# Tuning a nanobody against riboflavin kinase

The starting design was a 121-residue nanobody (VHH) with no reliably predicted way of sitting on its target, a protostome riboflavin kinase or possibly one domain of it. All structures and binding effects described here came from calculation, not experiment.

Target sequence: MFGPGLPHFAVGQIVKGFGRGSKDLGIPTANYPLEVVKSLPNEIATGIYYGWASVDRGNVYKMVMSIGWNPFYKNVHKSMETHIMHKYDRDLYGSELRVAVLAYLRPEKDFASLEDMIKEIKNDIEIAEESLDRPEYAAYRTHYFFCQENSSD

Starting nanobody: QVQLQESGGGLVQAGGSLRLSCAASGRNFELSDLGWYRQAPGKERELVATINPLGVTNYADSVRGRFTIARDNAKNTVYLQMNSLNPEDTAVYYCNAQKVLSWHHVYKDYWGQGTQVTVSS

The predicted pose of the binder on its target:
């Protein structure tokens, strides 16, 4: 049912990514630091994945994650870049990100044009959004990993 | 593979202008995040300007308002127009391309060999 090394649960603080990246494409990502990435099972290949995410133990939302080799570590270490399908009204750097990585979507791709790249990213989001409503994936939205005792009122 | 070659450097008097060009070979130039960096003797390489695939630009504070980065995807070229030059702009200028996979993932980082800019007082 789940692929190699999946489901994978991770928690850590959101940090800035390493590349100058095109955050202006309107699909922001939250990045994990190296110590969280090191917990990835070796069986998890690079590619596009989907699952569930929460920030600061808030609501649990659908997410798409890119797992790739990080050239700033000379391709020795991977990266984990998460797009959460929710618009936050604040900067998330330093916030706690919890993810449940459930499924492999596709391998990383080169594209011939910017238009084709944007189209594929939107298609990834649509596939993830639809697939995460399937009962076996939806059950993870309420997984105890995301259930937390908040101390405040 | 992407190969980058800078041109247009040289000697110029303070207050003058130069236009740097960087020609790229290889495919998918339009998907690259392009930039100019500079390195003065004894100093670390520093960012000067960037332009992403959507044409959104960013500039170092020291050059904002004086330098303009532009890209011509049809010619696979990125430019740096440098106006109101002063001696502190003297450096070797490097062209940079970061090839991006989907989801903003930096895949490869490419550098040119550099072109010298010298601004005399």
């Amino acid at each position: 049912m789940f692929g190699p090394g999946l489901p994978h649960f991770a928690v850590g603080q959101i940090v800035k990514g390493f590349g100058r990246g095109s955050k202006d494409l309107g699909i922001p990502t939250a990045n994990y630091p190296l110590e969280v990435v090191k917990s990835l099972p070796n069986e998890i290949a690079t590619g596009i994945y989907y699952g569930w995410a929460s920030v600061d133990r808030g609501n649990v939302y659908k997410m798409v994650m890119s797992i790739g080799w990080n050239p700033f570590y000379k391709n020795v270490h991977k990266s984990m870049e998460t797009h959460i399908m929710h618009k936050y009204d604040r900067d998330l750097y330093g916030s706690e990100l919890r993810v449940a990585v459930l499924a492999y979507l596709r391998p990383e791709k080169d594209f011939a044009s910017l238009e084709d790249m944007i189209k594929e990213i939107k298609n990834d989001i649509e596939i993830a959004e639809e697939s995460l409503d399937r009962p076996e994936y939806a059950a993870y939205r309420t997984h105890y990993f995301f259930c937390q005792e908040n101390s405040s009122d | 593979q992407v190969q980058l070659q800078e041109s247009g450097g040289g000697l110029v008097q303070a207050g003058g202008s130069l236009r740097l060009s960087c020609a790229a070979s290889g495919r998918n130039f339009e998907l690259s995040d392009l930039g100019w960096y500079r390195q003065a003797p004894g100093k670390e390489r520093e960012l000067v300007a960037t332009i992403n695939p959507l044409g959104v630009t960013n500039y170092a504070d020291s050059v904002r308002g004086r330098f303009t980065i532009a890209r011509d995807n049809a010619k696979n070229t990125v430019y740096l127009q440098m106006n109101s030059l002063n001696p502190e702009d003297t450096a070797v200028y490097y062209c940079n391309a970061q090839k991006v996979l989907s989801w903003h993932h930096v895949y490869k980082d490419y550098w040119g060999q550099g072109t010298q800019v010298t601004v005399s007082s």

Residues are numbered sequentially along each chain, not by an antibody scheme. Every change was made in the nanobody, and each variant was compared with the working design, the best so far.

## S102->G and H104->R

These CDR3 changes were predicted to be advantageous, and the variant became the working design. A defined pose emerged, with R104 lying against target G68, hydrogen-bonding to the W69 backbone and forming a salt bridge with E108. G102 only grazed a hydrophobic patch including target M117 and I121. Arginine's reach and charge plausibly helped, although glycine may also have let the loop settle.

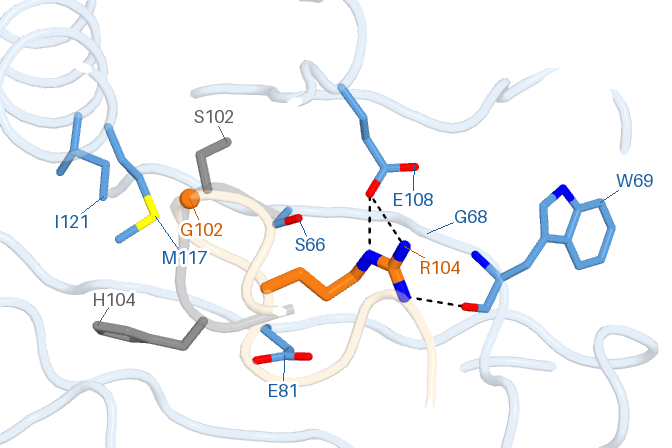
H104->R and S102->G near target W69, E108 and M117, with old side chains gray, new ones orange and target residues blue. The close-ups each come from a single predicted structure, whose polar contacts are dashed; the text counts only contacts that most of the models share.

## N28->I, V56->S, V100->L and L101->K

Predicted affinity was higher, and all four changes were carried forward. In CDR3, K101 kept leucine's packing against target E108 and K109 and added a salt bridge to D110, a sensible match for an acidic stretch. L100 rested on target M117, as valine had. I28 in CDR1 lost a faint contact, and S56 in CDR2 touched target D24 more lightly than before. The new salt bridge was an attractive explanation, though nanobody K99 lost its own to D110.

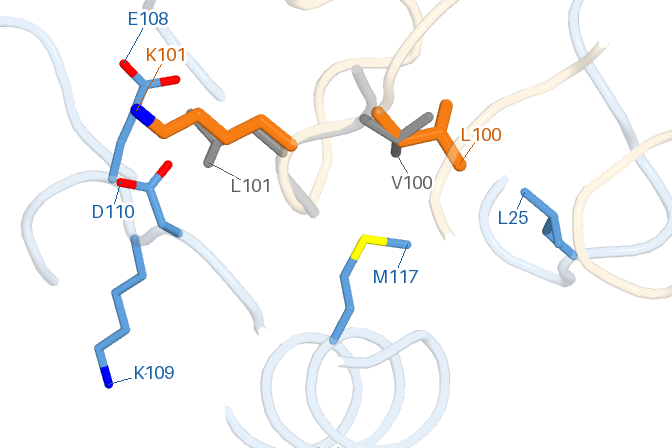
L101->K and V100->L with target E108, K109, D110 and M117.

## N52->K and L54->F

This CDR2 variant underperformed badly in silico. K52 packed on target D24, which asparagine had only brushed, but formed no salt bridge. F54 kept target L114 and traded L25 for I118. Meanwhile, nanobody D33, L47 and T50 lost contacts with target R20, so the larger side chains may have disturbed the seating of that loop.

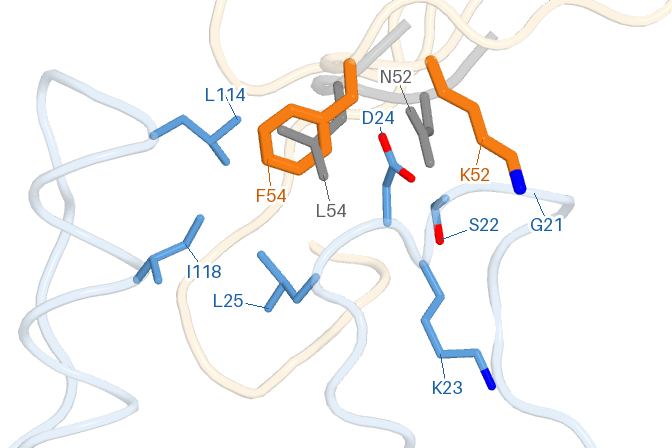
L54->F and N52->K with target D24, L25, L114 and I118.

## N52->Y and Y107->D

The pair was expected to enhance affinity and joined the working design. In CDR2, Y52 spread across target R20, S22, K23 and D24, its broad ring covering a loop that asparagine had hardly reached. Nanobody E30 gained a backbone bond to target L114, while D33 exchanged its R20 salt bridge for a bond to the S22 backbone. In CDR3, D107 gave up a slight touch on target P71 and sat near the like-charged D110, making tyrosine the likelier source of the gain.

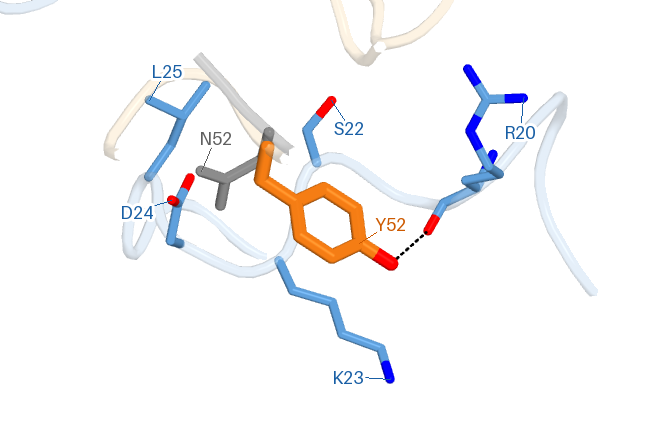
N52->Y beside target R20, S22, K23 and D24.

## E30->F and L34->E

Predicted affinity fell with these CDR1 changes. E30 had packed on target S113 and L114 and hydrogen-bonded to the L114 backbone; phenylalanine, unable to make that side-chain bond, shifted toward A112. Position 34 stayed at the fringe of target R20. Nanobody D33 regained its R20 salt bridge but let go of S22, apparently a poor exchange.

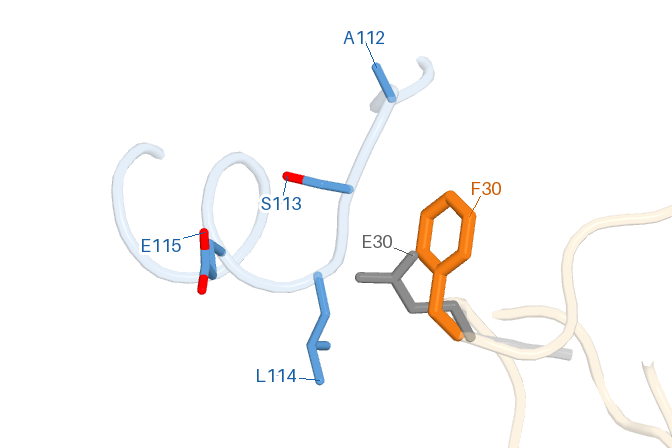
E30->F beside target A112, S113 and L114.

## Y52->F and H105->I

Together these were predicted to be damaging. F52 in CDR2 still covered target S22 through D24 but contacted G21 instead of R20. In CDR3, I105 lost histidine's hydrogen bond to the target G21 backbone and its packing on S22. Both changes removed polar groups beside a loop rich in backbone bonding partners, and either could have been responsible.

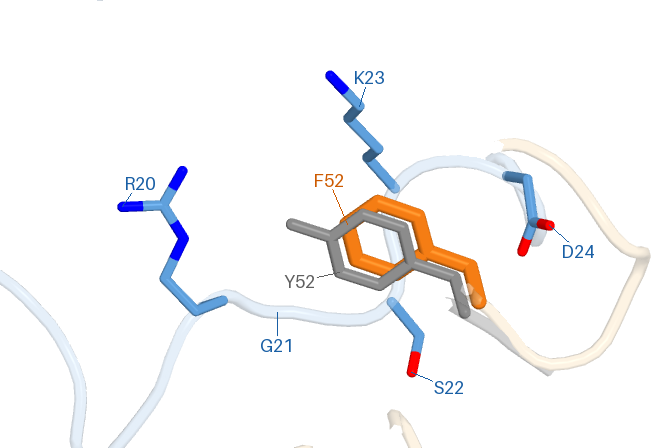
Y52->F beside target R20 through D24.

## V106->P and D107->S

Predicted affinity was much lower after these CDR3 changes. V106 had packed on target F18 and P71, whereas neither new residue held a lasting contact. Serine removed the like-charge pairing with target D110, but any benefit was outweighed. Proline may have distorted the loop, since nanobody D33 also lost its bonds to target S22.

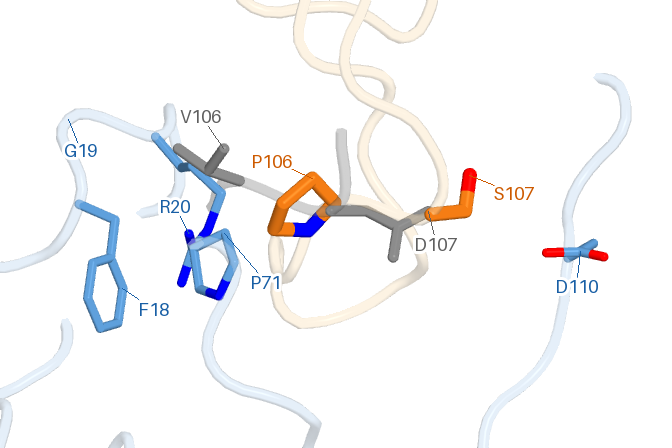
V106->P and D107->S with target F18, P71 and D110.

## G55->H and G102->Y

Replacing these glycines was expected to reduce affinity sharply. H55 in CDR2 kept the backbone bond to target D24. Y102 in CDR3 went well beyond glycine's light touch, packing on target I48, S66, I121 and D124 and hydrogen-bonding to D124. However, nanobody W103 already used that pocket and now lost I48, suggesting that the rings competed for space.

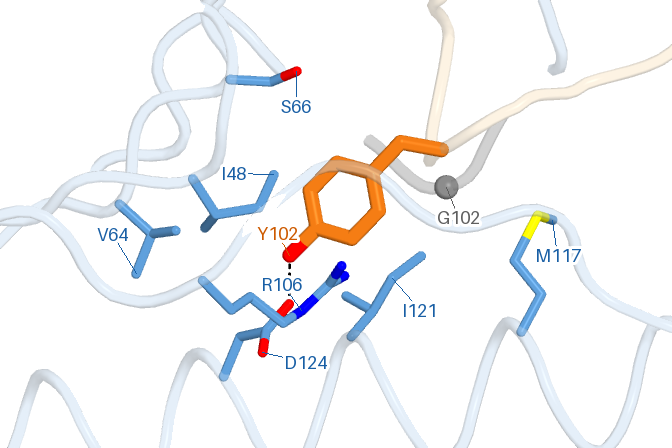
G102->Y among target I48, S66, I121 and D124.

## W103->Y and R104->H

This CDR3 variant underperformed in silico. W103 had filled a largely hydrophobic pocket, including target I27, I48, V64, I121 and I125, and hydrogen-bonded to D124. Tyrosine kept most of this, adding T29 but losing I125. H104 abandoned the salt bridge to target E108 and bonded to the S22 and I27 backbones instead. Nanobody H105 took over the bond to target W69, evidently without making up the difference.

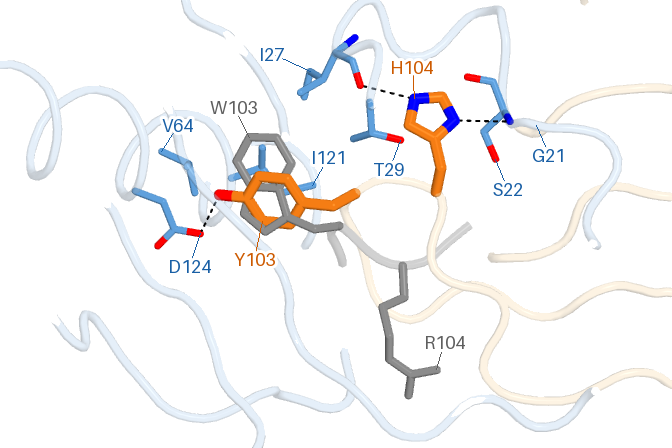
W103->Y and R104->H with target S22, I27, I121 and D124.

## Q98->Y and L100->G

These CDR3 changes were predicted to be strongly damaging. Y98 still packed on target R20 but lost glutamine's bond to its backbone and the contact with G19. Glycine had no side chain to cover target M117. Nanobody D109 gained a salt bridge to target R20, yet D33, L47 and T50 lost contacts there, suggesting that the close fit mattered more than an added charge pair.

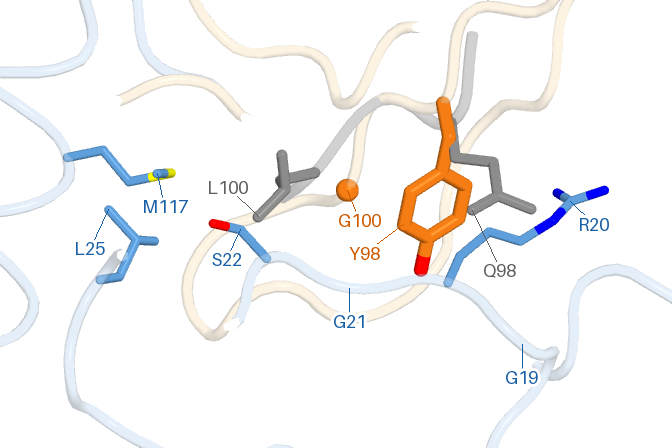
Q98->Y and L100->G with target G19, R20 and M117.

## Y52->A and P53->M

Predicted affinity was lower for this CDR2 pair. Of the loop that tyrosine had covered, alanine reached only target D24, and nanobody D33 lost bonds to R20 and S22. M53 kept proline's contacts with target L25 and L114 and added M117, but the extra hydrophobic packing seemingly could not replace the ring.

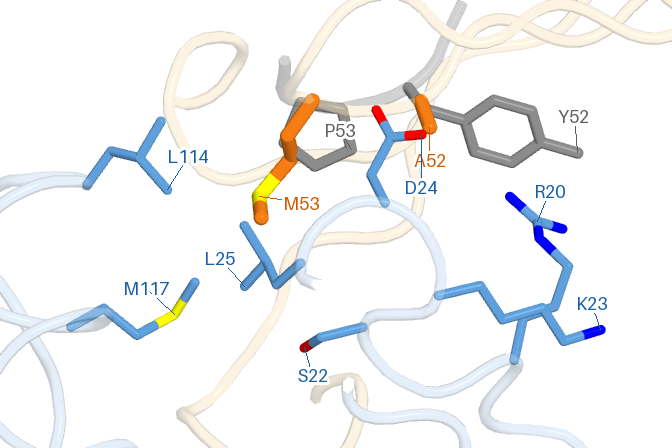
P53->M and Y52->A with target R20, D24, L25 and M117.

## P53->R and G55->P

The variant fell far behind the working design in silico. R53 brought a charge to a hydrophobic spot, keeping target L114 but losing L25. P55 lost the backbone bond to target D24, as might be expected of a residue with no amide hydrogen. The disruption seemed to spread from CDR2 to CDR1, where L31 left target F111 and M117.

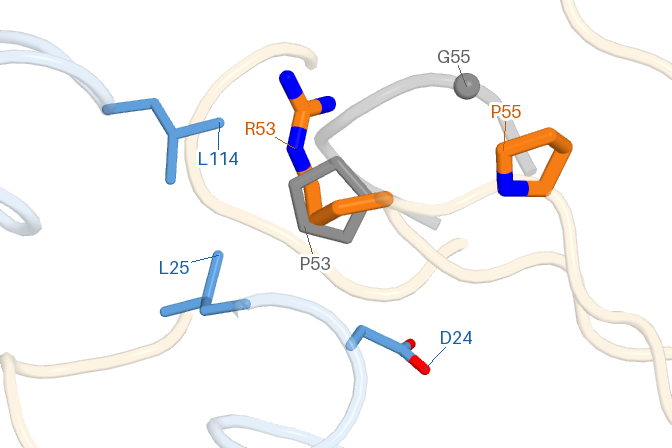
P53->R and G55->P with target D24, L25 and L114.

## D33->S, Y52->Q, Q98->L and V106->Y

This set was expected to reduce affinity greatly. S33 in CDR1 bonded to target R20 but lost aspartate's hold on S22, while Q52 in CDR2 reached only D24. In CDR3, L98 lost the bond to the target R20 backbone, and Y106 merely skimmed F18 and P71, where valine had packed. The grip on this loop loosened from several sides, so no single change could be blamed.

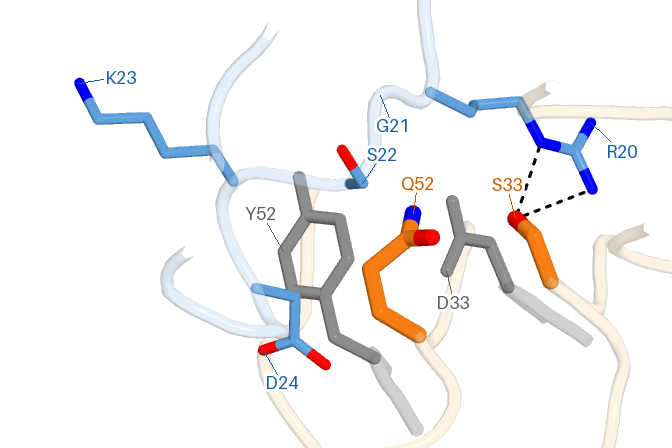
Y52->Q and D33->S beside target R20, S22 and D24.

## W103->Y and R104->D

The prediction for this CDR3 pair was lower affinity, with a shifted pose. Y103 kept the bond to target D124 but lost H83 and I125. D104, now sharing the charge of its former target partner E108, moved away and hydrogen-bonded to R20, G21, T29, N31 and E81. As with histidine, new polar contacts did not rescue the variant, although the tyrosine common to both could have contributed to the losses.

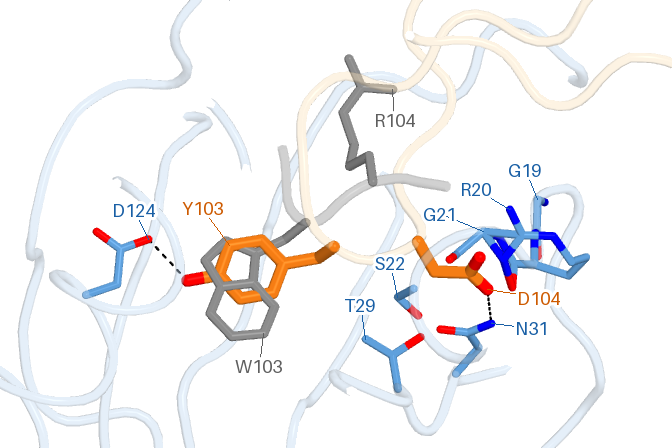
W103->Y and R104->D with target R20, G21, T29, N31 and D124.

## E30->M, G35->N, S56->P and N96->K

These changes were predicted to be severely damaging, and the pose moved. In CDR1, M30 lost the bond to the target L114 backbone, and N35 lost glycine's slight touch on R20. S56 in CDR2 had by now been hydrogen-bonding to target D24, but proline made no lasting contact. In CDR3, K96 lost asparagine's bond to target R20, perhaps through repulsion between positive charges.

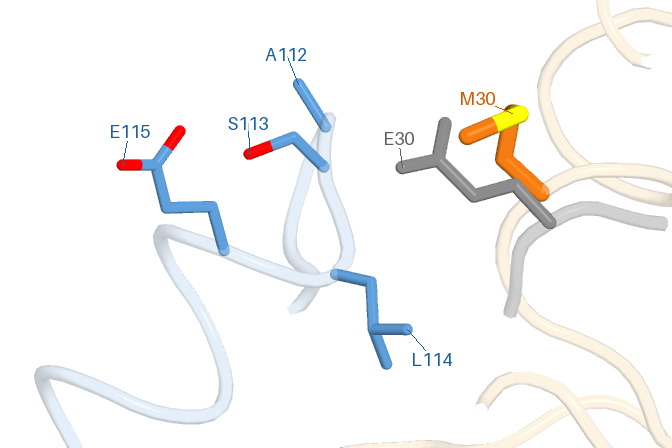
E30->M beside target S113 and L114.

## L31->K and G55->F

Predicted affinity dropped. In CDR1, K31 gained a salt bridge to target D110 and a bond to the F111 backbone, but lost leucine's packing on M117. In CDR2, F55 gave up the backbone bond to target D24, and neighboring P53 and L54 lost hydrophobic contacts. The added polar interactions apparently did not repay these losses.

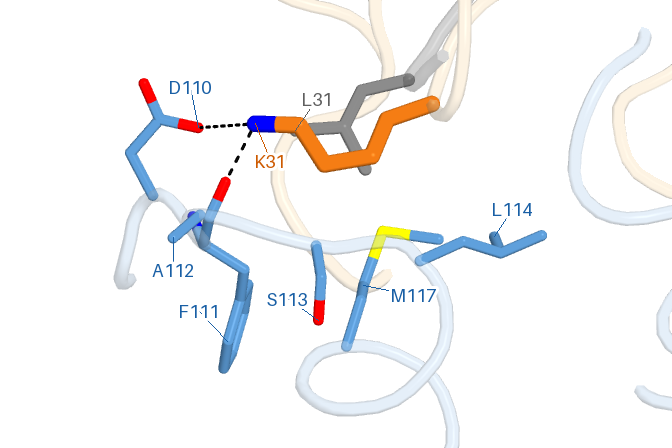
L31->K with target D110, F111 and M117.

## L54->N, L100->I, H105->Y and V106->W

The variant heavily underperformed in silico and could not be placed reliably on the target. Previously, L54 in CDR2 had packed on target D24, L25 and L114, while in CDR3, L100 had met M117, H105 had bonded to G21, and V106 had rested on F18 and P71. Lost hydrophobic packing and crowding by larger rings were plausible causes, but no new contacts were available to check them.

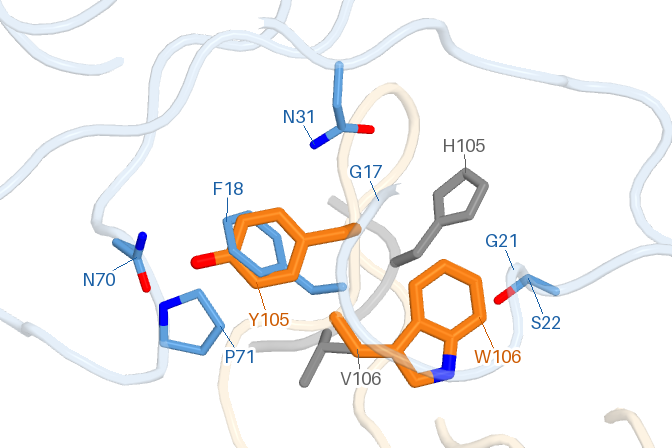
H105->Y and V106->W, laid onto the earlier design's pose, near target F18, G21, S22 and P71.

## L34->W, L100->Y, W103->K and H105->D

Predicted affinity was far lower, again without a dependable pose. L34 in CDR1 had only brushed target R20, but in CDR3, L100 had covered M117, H105 had held G21 and S22, and W103 had filled the pocket. Putting a charged lysine in place of that large ring was the most obvious suspect, though it was not isolated.

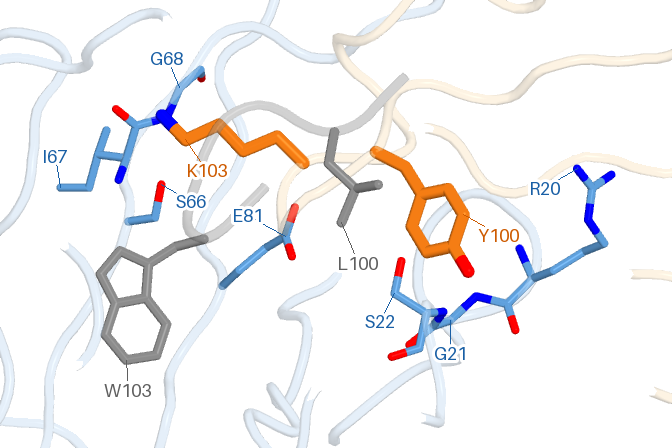
W103->K and L100->Y, laid onto the earlier design's pose, with target R20, G21, S66 and E81.

## The final design

The best design carried N28->I, N52->Y, V56->S, V100->L, L101->K, S102->G, H104->R and Y107->D. It far outperformed the start in silico, with moderate confidence in its modelled interface.

Final nanobody: QVQLQESGGGLVQAGGSLRLSCAASGRIFELSDLGWYRQAPGKERELVATIYPLGSTNYADSVRGRFTIARDNAKNTVYLQMNSLNPEDTAVYYCNAQKLKGWRHVDKDYWGQGTQVTVSS

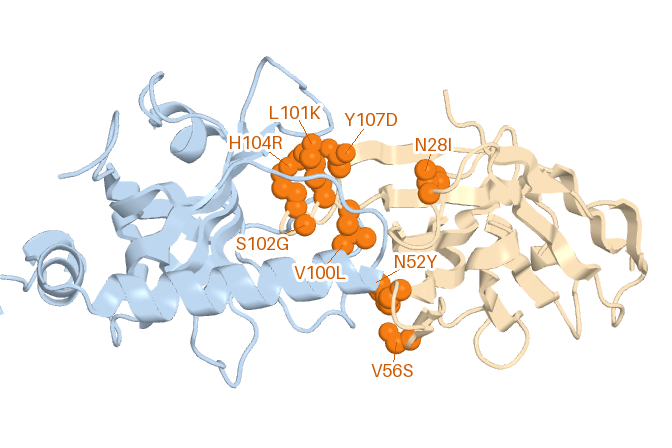
The final complex, with the target pale blue, the nanobody pale orange and side chains that differ from the start as orange spheres.

## What this target wants from a binder

The predictions favored a large aromatic anchor, nanobody W103, in the hydrophobic pocket beside target D124, with a small neighbor at 102. Positive side chains at nanobody 101 and 104 suited target D110 and E108.

Along the target's G19 to D24 loop, they favored the broad nanobody Y52 ring and hydrogen bonding from D33, S56, N96, Q98 and H105, with glycine at 55. Framework Y37 and L47 helped enclose target R20. Modest hydrophobic residues at nanobody 31, 53, 54 and 100 covered the surface formed by target L25, F111, L114 and M117. Nearby, nanobody E30 bonded to the target L114 backbone, while V106 met F18 and P71.

The predictions disfavored a second ring competing for the pocket, prolines at nanobody 55, 56 or 106, charges replacing hydrophobic packing at 31, 53 or 103, and new contacts gained at the expense of the hold on target R20 and S22. Because changes always came in groups, these preferences remain inferences about individual positions.